Interviewer: What surface does this binder cover on its target, a bacterial polysaccharide biosynthesis protein?

Designer: It covers the edge of a beta sheet, a neighbouring helix and nearby loops. The second strand of this 78-residue minibinder pairs with that edge through backbone hydrogen bonds. All the structures and effects on binding here are computed predictions, not measurements.

Interviewer: The target sequence is: MNTMGATKLLSEKLFHQANHHVQNRGTVFCSVRFGNVLGSRGSVIPILFEQMMDGGPLTITDKNMTRFFMSIDDAAMLTLQSAAITKGGETFIFKMESLRLEELLHGFEEYATRHGLPRPAAVEVGKRPGEKLHEELTSPHETESLYEWGNLYAVLPDPAKHPEFRKVNLPRYQSDQAPLITTDTVVKIIERLHEEKKA

The starting binder, our first working design, is: DDDDDEIEVYNVDDDDDDIIEVLVFAKNKGPLKELLDPKTGKLKIRVKSDDDSVIFEFDDKEYELELEDGGLVITRID

Structure prediction before any mutation:
């Protein structure tokens, strides 16, 4: 059995557990959706950091590509916030910042300059088949029924249960439309990764 | 059994590369709602973070939230 098959089996078991909880305990549930967690294992920033430390060029797909990002702190808070406000059946989407890959390169260049390292070369390798330039966190059906409150977007099955939320006209929620993470923010993330390696 | 956690999180299979989606189950959420800022909807809780995890306190219990296999896992740690 391959990894893909095992993952699908676990999801089916989780749906059975979800039905049990709802039926027997007065438990409600919602879905929470977000983009990549900054600096997580296997993500672009740690990969580029290792390339720079190895003296090789930084490889990126396309400098104009954008991706949604959030911190693990924000992911935790979104999850708990959603648990606090759910009445059942909602999809909550956290309003996120986005990272343009060109700014990522600038961040590594600035980090190298500040720390007396050679400026890294960069190589654009092009998109793989099926890769998108920008991420979308909503489907067309969802945007027709999208609501917002504070830092949340939501798909609400019963808007009357959530008077704090207001309907929003957002044809799509795409990473190139979100506020961009700055070069200085990228440098701070890189510095944090360096400190973790020393510990 | 009545010693189940008040908040349970289950990962959804992810066919898309860059999106994380989780199911959040909540019961007995009265204490959690008391920590909610009614204006912004944000929770007023203390968190500590290291590497790729967050530790928080809820209802006099300590929890760790971690990102594993492209999803979130909450574990009681006290």
């Amino acid at each position: 059995m391959n990894t893909m098959g095992a993952t699908k089996l676990l999801s089916e078991k989780l749906f059975h557990q979800a039905n049990h909880h709802v039926q027997n305990r007065g438990t409600v549930f919602c879905s929470v959706r977000f983009g990549n967690v900054l600096g997580s294992r296997g993500s672009v920033i740690p990969i580029l950091f290792e390339q720079m430390m190895d003296g090789g060029p930084l490889t990126i797909t396309d400098k104009n590509m954008t991706r949604f990002f959030m911190s693990i702190d924000d992911a935790a808070m979104l999850t708990l916030q959603s648990a606090a406000i759910t009445k059942g059946g909602e999809t909550f989407i956290f309003k996120m910042e986005s990272l343009r890959l060109e700014e990522l390169l600038h961040g590594f260049e600035e980090y190298a300059t500040r720390h007396g390292l050679p400026r890294p070369a960069a190589v654009e390798v092009g998109k793989r088949p099926g890769e998108k330039l920008h991420e979308e966190l909503t489907s067309p059906h969802e945007t027709e029924s999208l609501y917002e409150w504070g830092n949340l977007y939501a798909v609400l099955p019963d808007p009357a249960k959530h008077p704090e939320f207001r309907k929003v006209n957002l044809p799509r929620y795409q990473s190139d439309q979100a506020p961009l993470i700055t070069t200085d923010t990228v440098v701070k993330i890189i510095e944090r990764l360096h400190e973790e390696k020393k510990a | 059994d009545d010693d189940d956690d008040e908040i349970e999180v289950y990962n959804v299979d992810d066919d898309d590369d860059d999106i994380i989606e989780v199911l959040v189950f909540a019961k007995n959420k009265g204490p959690l709602k008391e920590l909610l800022d009614p204006k912004t909807g944000k929770l007023k809780i203390r968190v500590k973070s290291d590497d790729d995890s967050v530790i928080f306190e809820f209802d006099d219990k300590e929890y760790e939230l971690e990102l594993e296999d492209g999803g979130l896992v909450i574990t009681r740690i006290d």

Each mutant is compared with the working design, the best so far. Does Asp13Glu make it a weaker binder?

Designer: No, predicted binding is essentially unchanged. The binder's Asp13 sits in a loop and only grazes the target's Thr7. Glutamate keeps the charge and reaches a little farther, but finds no lasting partner. The edit is not kept.

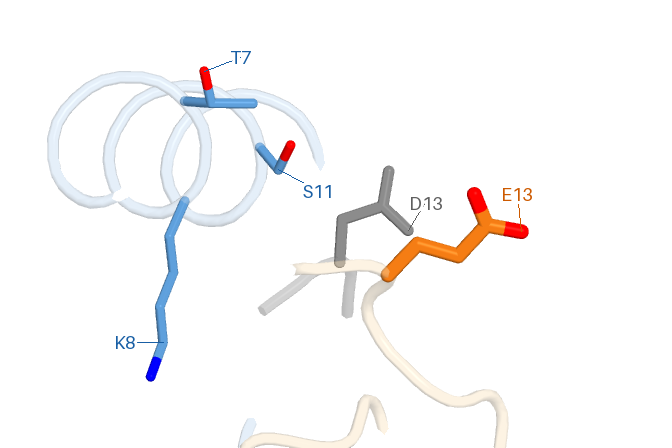
Asp13Glu is shown with the old side chain in gray, the new one in orange, and the target's Thr7, Lys8 and Ser11 in blue. Here and below, any dashes link polar atoms that lie close in one sampled model; the description keeps to bonds found in a majority of the models.

Interviewer: Would you estimate that Glu8Ala improves, impairs or maintains binding?

Designer: It is expected to maintain it. Neither glutamate nor alanine at this position in the binder's first strand holds a steady contact with the target. Elsewhere, the binder's Leu23 loses touch with the target's Phe29, apparently at little cost. Glu8 stays.

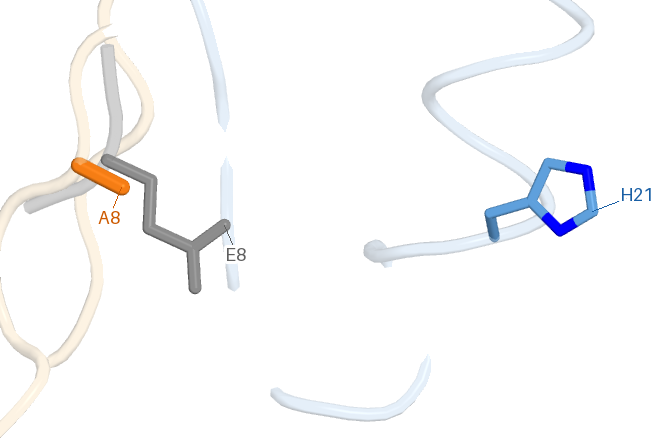
The binder's Glu8Ala edit is shown with the target's His21.

Interviewer: Does the binder bind better with Asp51Leu?

Designer: Yes, the prediction is far better. In this binder loop, Asp51 puts a negative charge near the target's Glu196, which is also negative. Leucine instead nestles against the target's Gly39, Ile189, Arg192, Leu193 and Glu196, and its backbone hydrogen-bonds to Glu196. The binder's Ser49 also gains hydrogen bonds to the target's Arg192, although the binder's Asp16 now lies near the like-charged target residue Glu135.

I infer that the edit both relieves a repulsion and covers a nonpolar patch, to which the carbon stems of arginine and glutamate can contribute. This mutant becomes the working design.

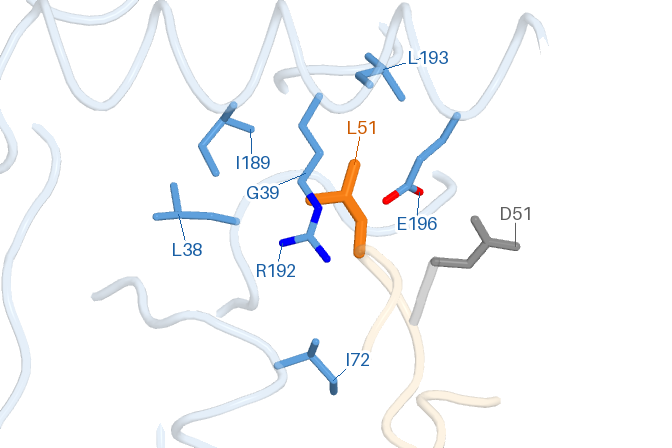
Asp51Leu is shown among the target's Leu38, Gly39, Ile72, Ile189, Arg192, Leu193 and Glu196.

Interviewer: With Leu51 in place, does Leu72Thr weaken binding?

Designer: Yes, it is predicted to be much weaker. Leu72, in the binder's sixth strand, rests against the target's Phe34. Threonine is shorter and more polar, and hardly reaches the ring. Losing that hydrophobic cover probably outweighs a new side-chain contact between the binder's Val22 and the target's Val32. Leu72 stays.

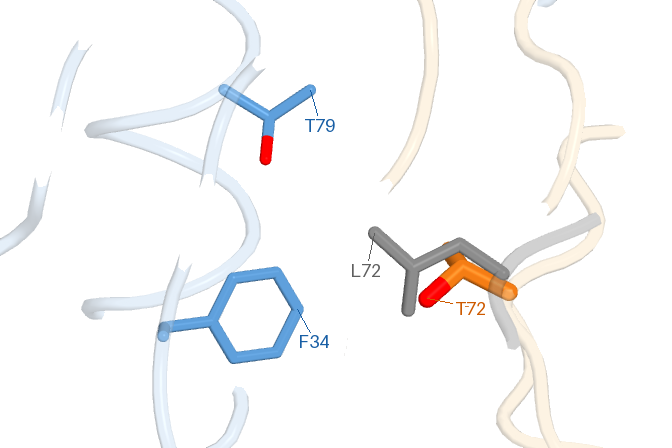
Leu72Thr is shown with the target's Phe34 and Thr79.

Interviewer: What is your estimate for Glu21Asp: improved, impaired or maintained?

Designer: Severely impaired, by prediction. Glu21, on the binder's pairing strand, makes a hydrogen bond to the target's Ser31 and a salt bridge with its Arg33. Aspartate has the same charge but is one carbon shorter. It makes neither link and lies against the target's Lys8 and Glu12, the latter a like charge. The binder's Asp18 and Ser49 also lose hydrogen bonding, to the target's Asn36 and Arg192 respectively. The charge seems useful only if it can reach its partner, and Glu21 is retained.

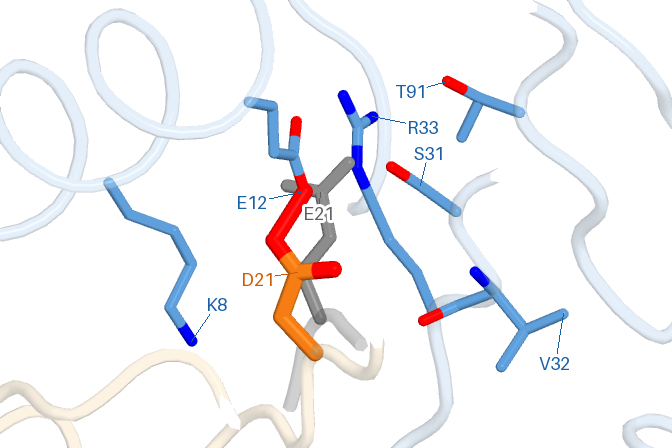
Glu21Asp is shown with the target's Lys8, Glu12, Ser31, Val32, Arg33 and Thr91.

Interviewer: Is binding better with Gly41His?

Designer: No, it is computed to be worse. The backbone of Gly41, in a binder loop, hydrogen-bonds to the target's Gln81. Histidine trades this for contact with the target's Trp149 and Gly150, and the backbone of the binder's Lys39 loses its hydrogen bond to Trp149. Glycine allows backbone shapes that other residues adopt poorly, so histidine may distort the loop. The edit is dropped.

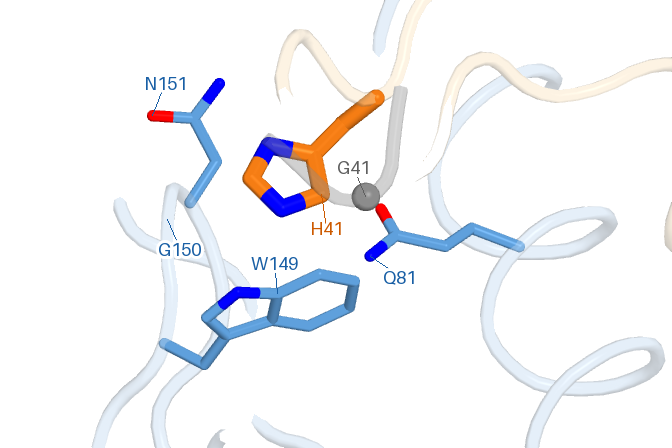
Gly41His is shown with the target's Gln81, Trp149, Gly150 and Asn151.

Interviewer: Does Glu21Trp make this a weaker binder?

Designer: Yes, weaker in the prediction, though the drop is smaller than with aspartate. Tryptophan still hydrogen-bonds to the target's Ser31 and lies along its Arg33, and it also touches the target's Lys8 and Ser11. Being neutral, it cannot form the salt bridge. The binder's Ser49 again loses a hydrogen bond to the target's Arg192. Together, the two substitutions suggest that this position needs both reach and negative charge. Glutamate stays.

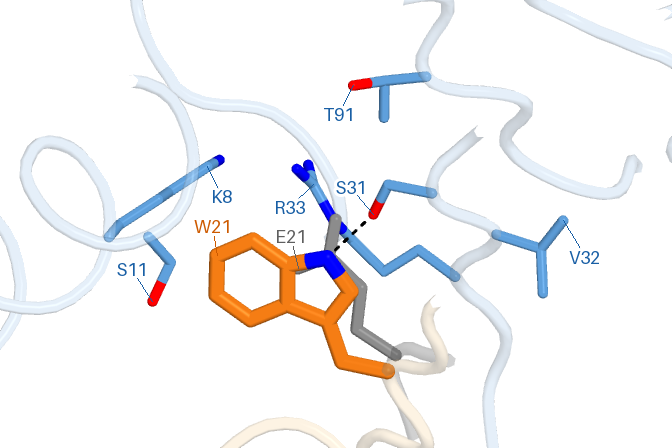
Glu21Trp is shown with the target's Lys8, Ser11, Ser31, Val32, Arg33 and Thr91.

Interviewer: Should we expect Asp18Ser to improve, impair or maintain binding?

Designer: It likely maintains it, going by the prediction. Asp18, in the binder loop before the pairing strand, has a salt bridge with the target's Arg67 and a hydrogen bond to its Asn36, but sits near its negative Glu135. Serine gives up those links, removes the repulsion and hydrogen-bonds to Glu135 instead. The gains and losses may roughly cancel. The working design keeps Asp18.

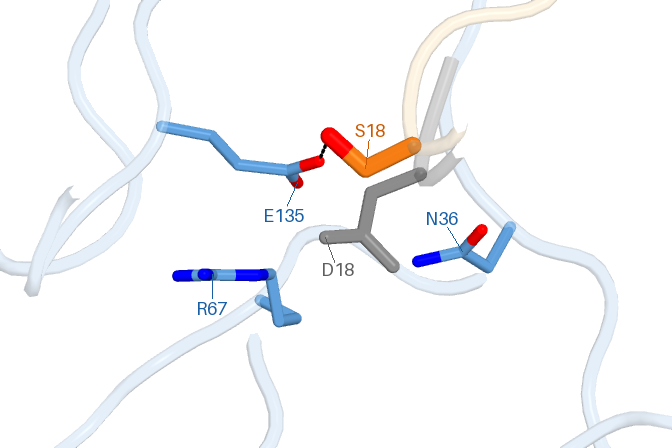
Asp18Ser is shown with the target's Asn36, Arg67 and Glu135.

Interviewer: Does Ile7Arg give better binding?

Designer: No, modelled binding is far worse. Ile7, in the binder's first strand, leans on Ala83 in the target's helix, whereas arginine finds no stable contact. The binder's Leu32 also comes away from Ala83, and its Leu23 and Asp18 lose contacts, while its Val24 and Lys29 gain some. A long, charged side chain probably fits badly at this nonpolar spot and shifts its neighbours. Ile7 stays.

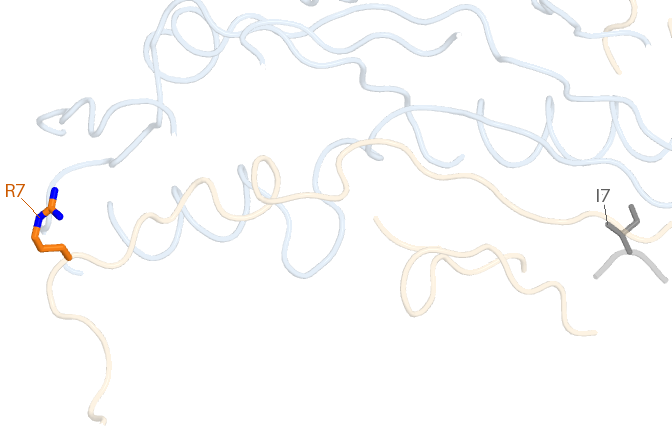
Ile7Arg is shown with the old binder laid onto the new pose, and no target residue is close enough to be drawn.

Interviewer: Is the binder weaker with Ile74Glu?

Designer: Yes, it is predicted to be far weaker. Ile74, in the binder's sixth strand, only brushes the target's Thr79, and glutamate makes no persistent contact. Elsewhere, the binder's Asp18 loses its hydrogen bond to the target's Asn36, and its Val22 gains contact with the target's Val32. These changes do not explain so large a drop. Perhaps the charge disturbs the binder's own hydrophobic packing. The edit is discarded.

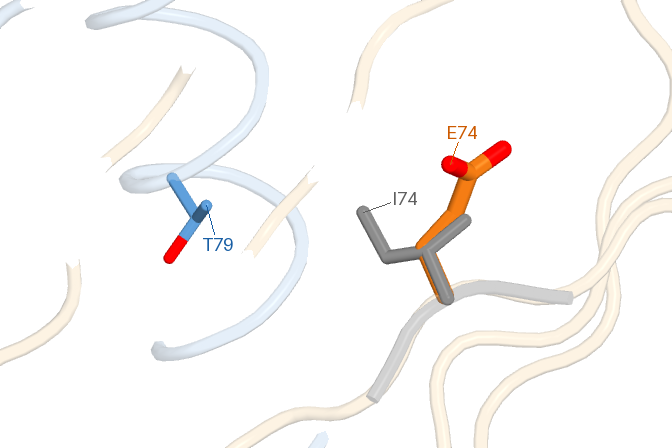
Ile74Glu is shown with the target's Thr79.

Interviewer: How would you estimate Ala26Trp: does it help, hurt or preserve binding?

Designer: It is expected to preserve it. At this end of the binder's pairing strand, both residues make the backbone hydrogen bond with the target's Val28. Alanine's contact with the target's Ala83 disappears, as does the bond from the binder's Asp18 to the target's Asn36. The backbone seems to matter more than the side chain here. With nothing gained, Ala26 stays.

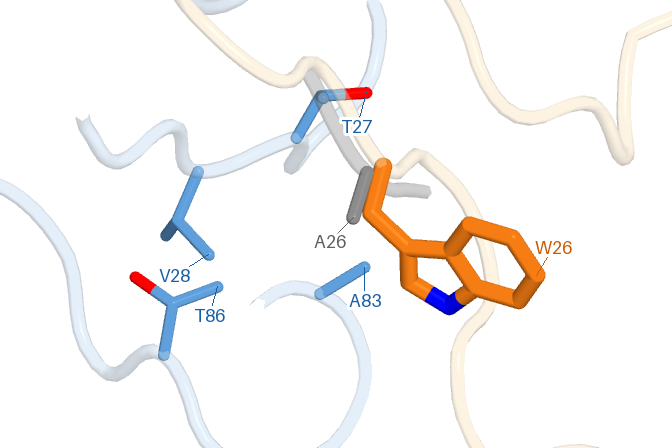
Ala26Trp is shown with the target's Thr27, Val28, Ala83 and Thr86.

Interviewer: Does the binder do better with Ile19Asn?

Designer: No, predicted binding is much worse. Ile19, in the binder loop just before the pairing strand, sits against the target's Arg33 and Leu137. With asparagine, the modelled pose is too uncertain for its contacts to be described. A polar amide may be a poor match for that leucine and the arginine's carbon stem, but this is an inference from the old contacts alone. Ile19 is kept.

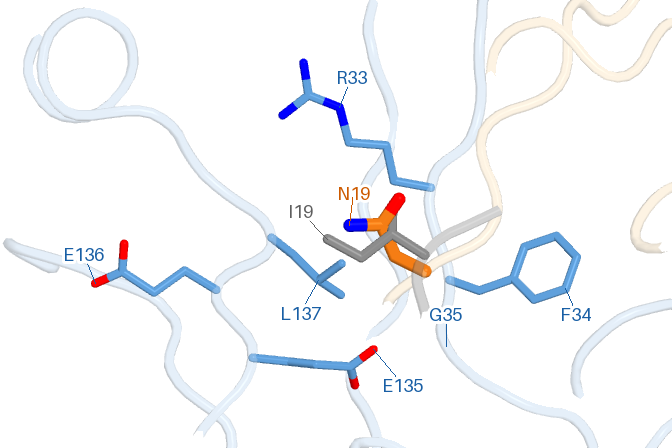
Ile19Asn is shown with the target's Arg33, Phe34, Gly35, Glu135, Glu136 and Leu137.

Interviewer: Does Leu43Ala weaken the binder's hold?

Designer: Yes, the computed loss is large. From a binder loop, Leu43 spans Met77, Leu80 and Gln81 on the target's helix, while alanine scarcely reaches Met77. The binder's Lys33 also leaves the target's Ala84, and its Lys39 loses the bond to the target's Trp149. A new hydrogen bond from the binder's Lys29 to the Ala84 backbone does not compensate. Leucine's bulk probably anchors this stretch to the helix, and it stays.

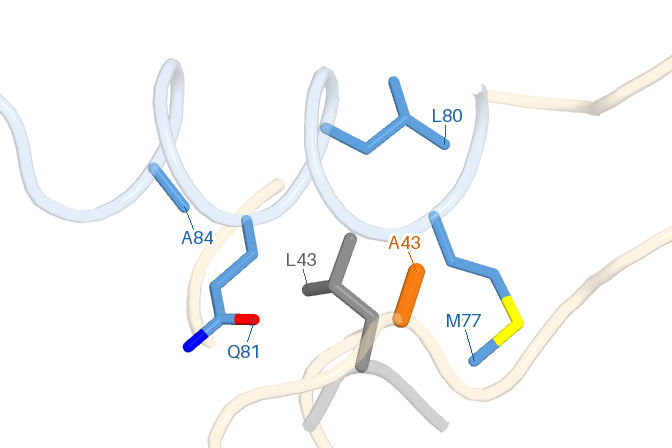
Leu43Ala is shown with the target's Met77, Leu80, Gln81 and Ala84.

Interviewer: Do you estimate that Lys29Glu improves, impairs or maintains binding?

Designer: It is predicted to improve it. Lys29, in the binder loop after the pairing strand, hydrogen-bonds to the backbone of the target's Thr86. Glutamate has no lasting target contact of its own. However, the binder's Asn28 gains a backbone hydrogen bond with the target's Gly26, while the binder's Phe25 leaves the target's Thr27. The benefit may be indirect, with the loop settling so that the strand pairing extends. This mutant becomes the working design.

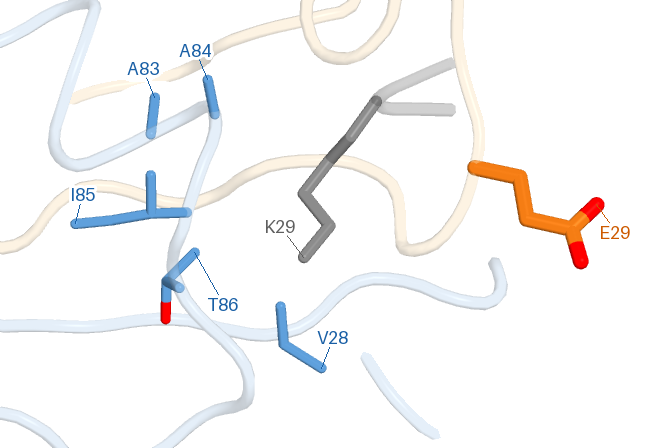
Lys29Glu is shown with the target's Val28, Ala83, Ala84, Ile85 and Thr86.

Interviewer: Does that design bind better with Ile19Val?

Designer: No, the prediction is about the same. Valine meets the target's Arg33 and Leu137 just as isoleucine does. Set beside asparagine, this suggests that nonpolar character matters more than exact size at this binder position. Ile19 remains.

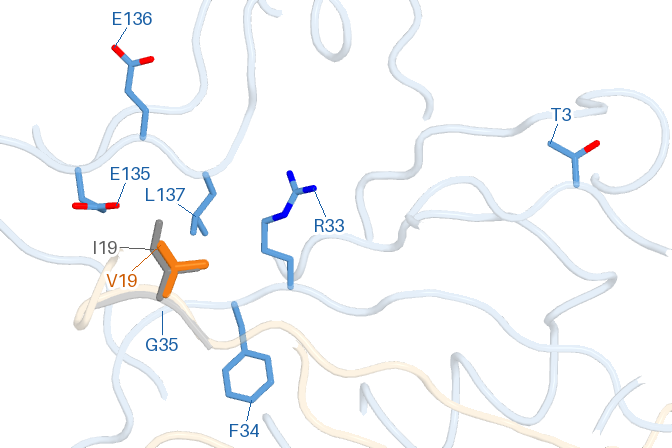
Ile19Val is shown with the target's Thr3, Arg33, Phe34, Gly35, Glu135, Glu136 and Leu137.

Interviewer: Which design is best overall?

Designer: The one carrying Asp51Leu+Lys29Glu. It is predicted to bind far better than the starting binder, and its interface is modelled with confidence. Its sequence is: DDDDDEIEVYNVDDDDDDIIEVLVFAKNEGPLKELLDPKTGKLKIRVKSDLDSVIFEFDDKEYELELEDGGLVITRID

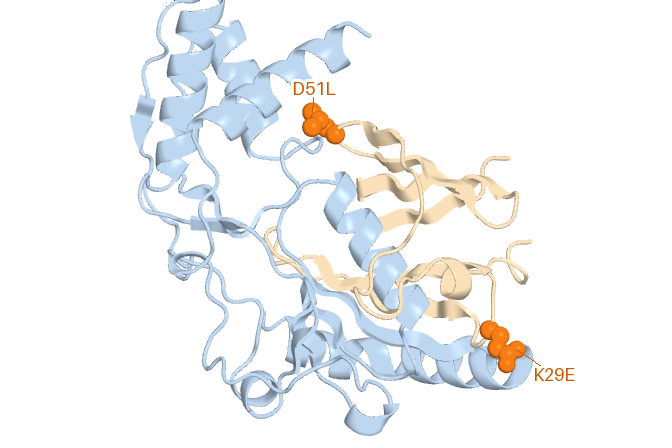
The whole final complex is shown with the target in pale blue, the binder in pale orange, and the side chains changed by Asp51Leu+Lys29Glu as orange spheres.

Interviewer: So what does this target want from a binder?

Designer: The predictions favor a binder strand, here Ile20 to Ala26, paired with the target's sheet edge and flanked by nonpolar side chains. On the binder, that means Leu51 for the target's Ile189 and Leu193 patch, Leu72 for its Phe34, Leu43 and Ile7 for its helix, and isoleucine or valine at position 19 for its Arg33 and Leu137. They also favor the binder's Glu21, long enough to reach the target's Ser31 and Arg33, and glycine at binder position 41. The binder's Ile74 and Glu29 seem to help indirectly.

Binder positions 8, 13, 18 and 26 tolerate the substitutions tried, without gain. The predictions argue against putting polar or charged groups at the hydrophobic positions, trimming the binder's Leu43 to alanine, or shortening or neutralizing its Glu21.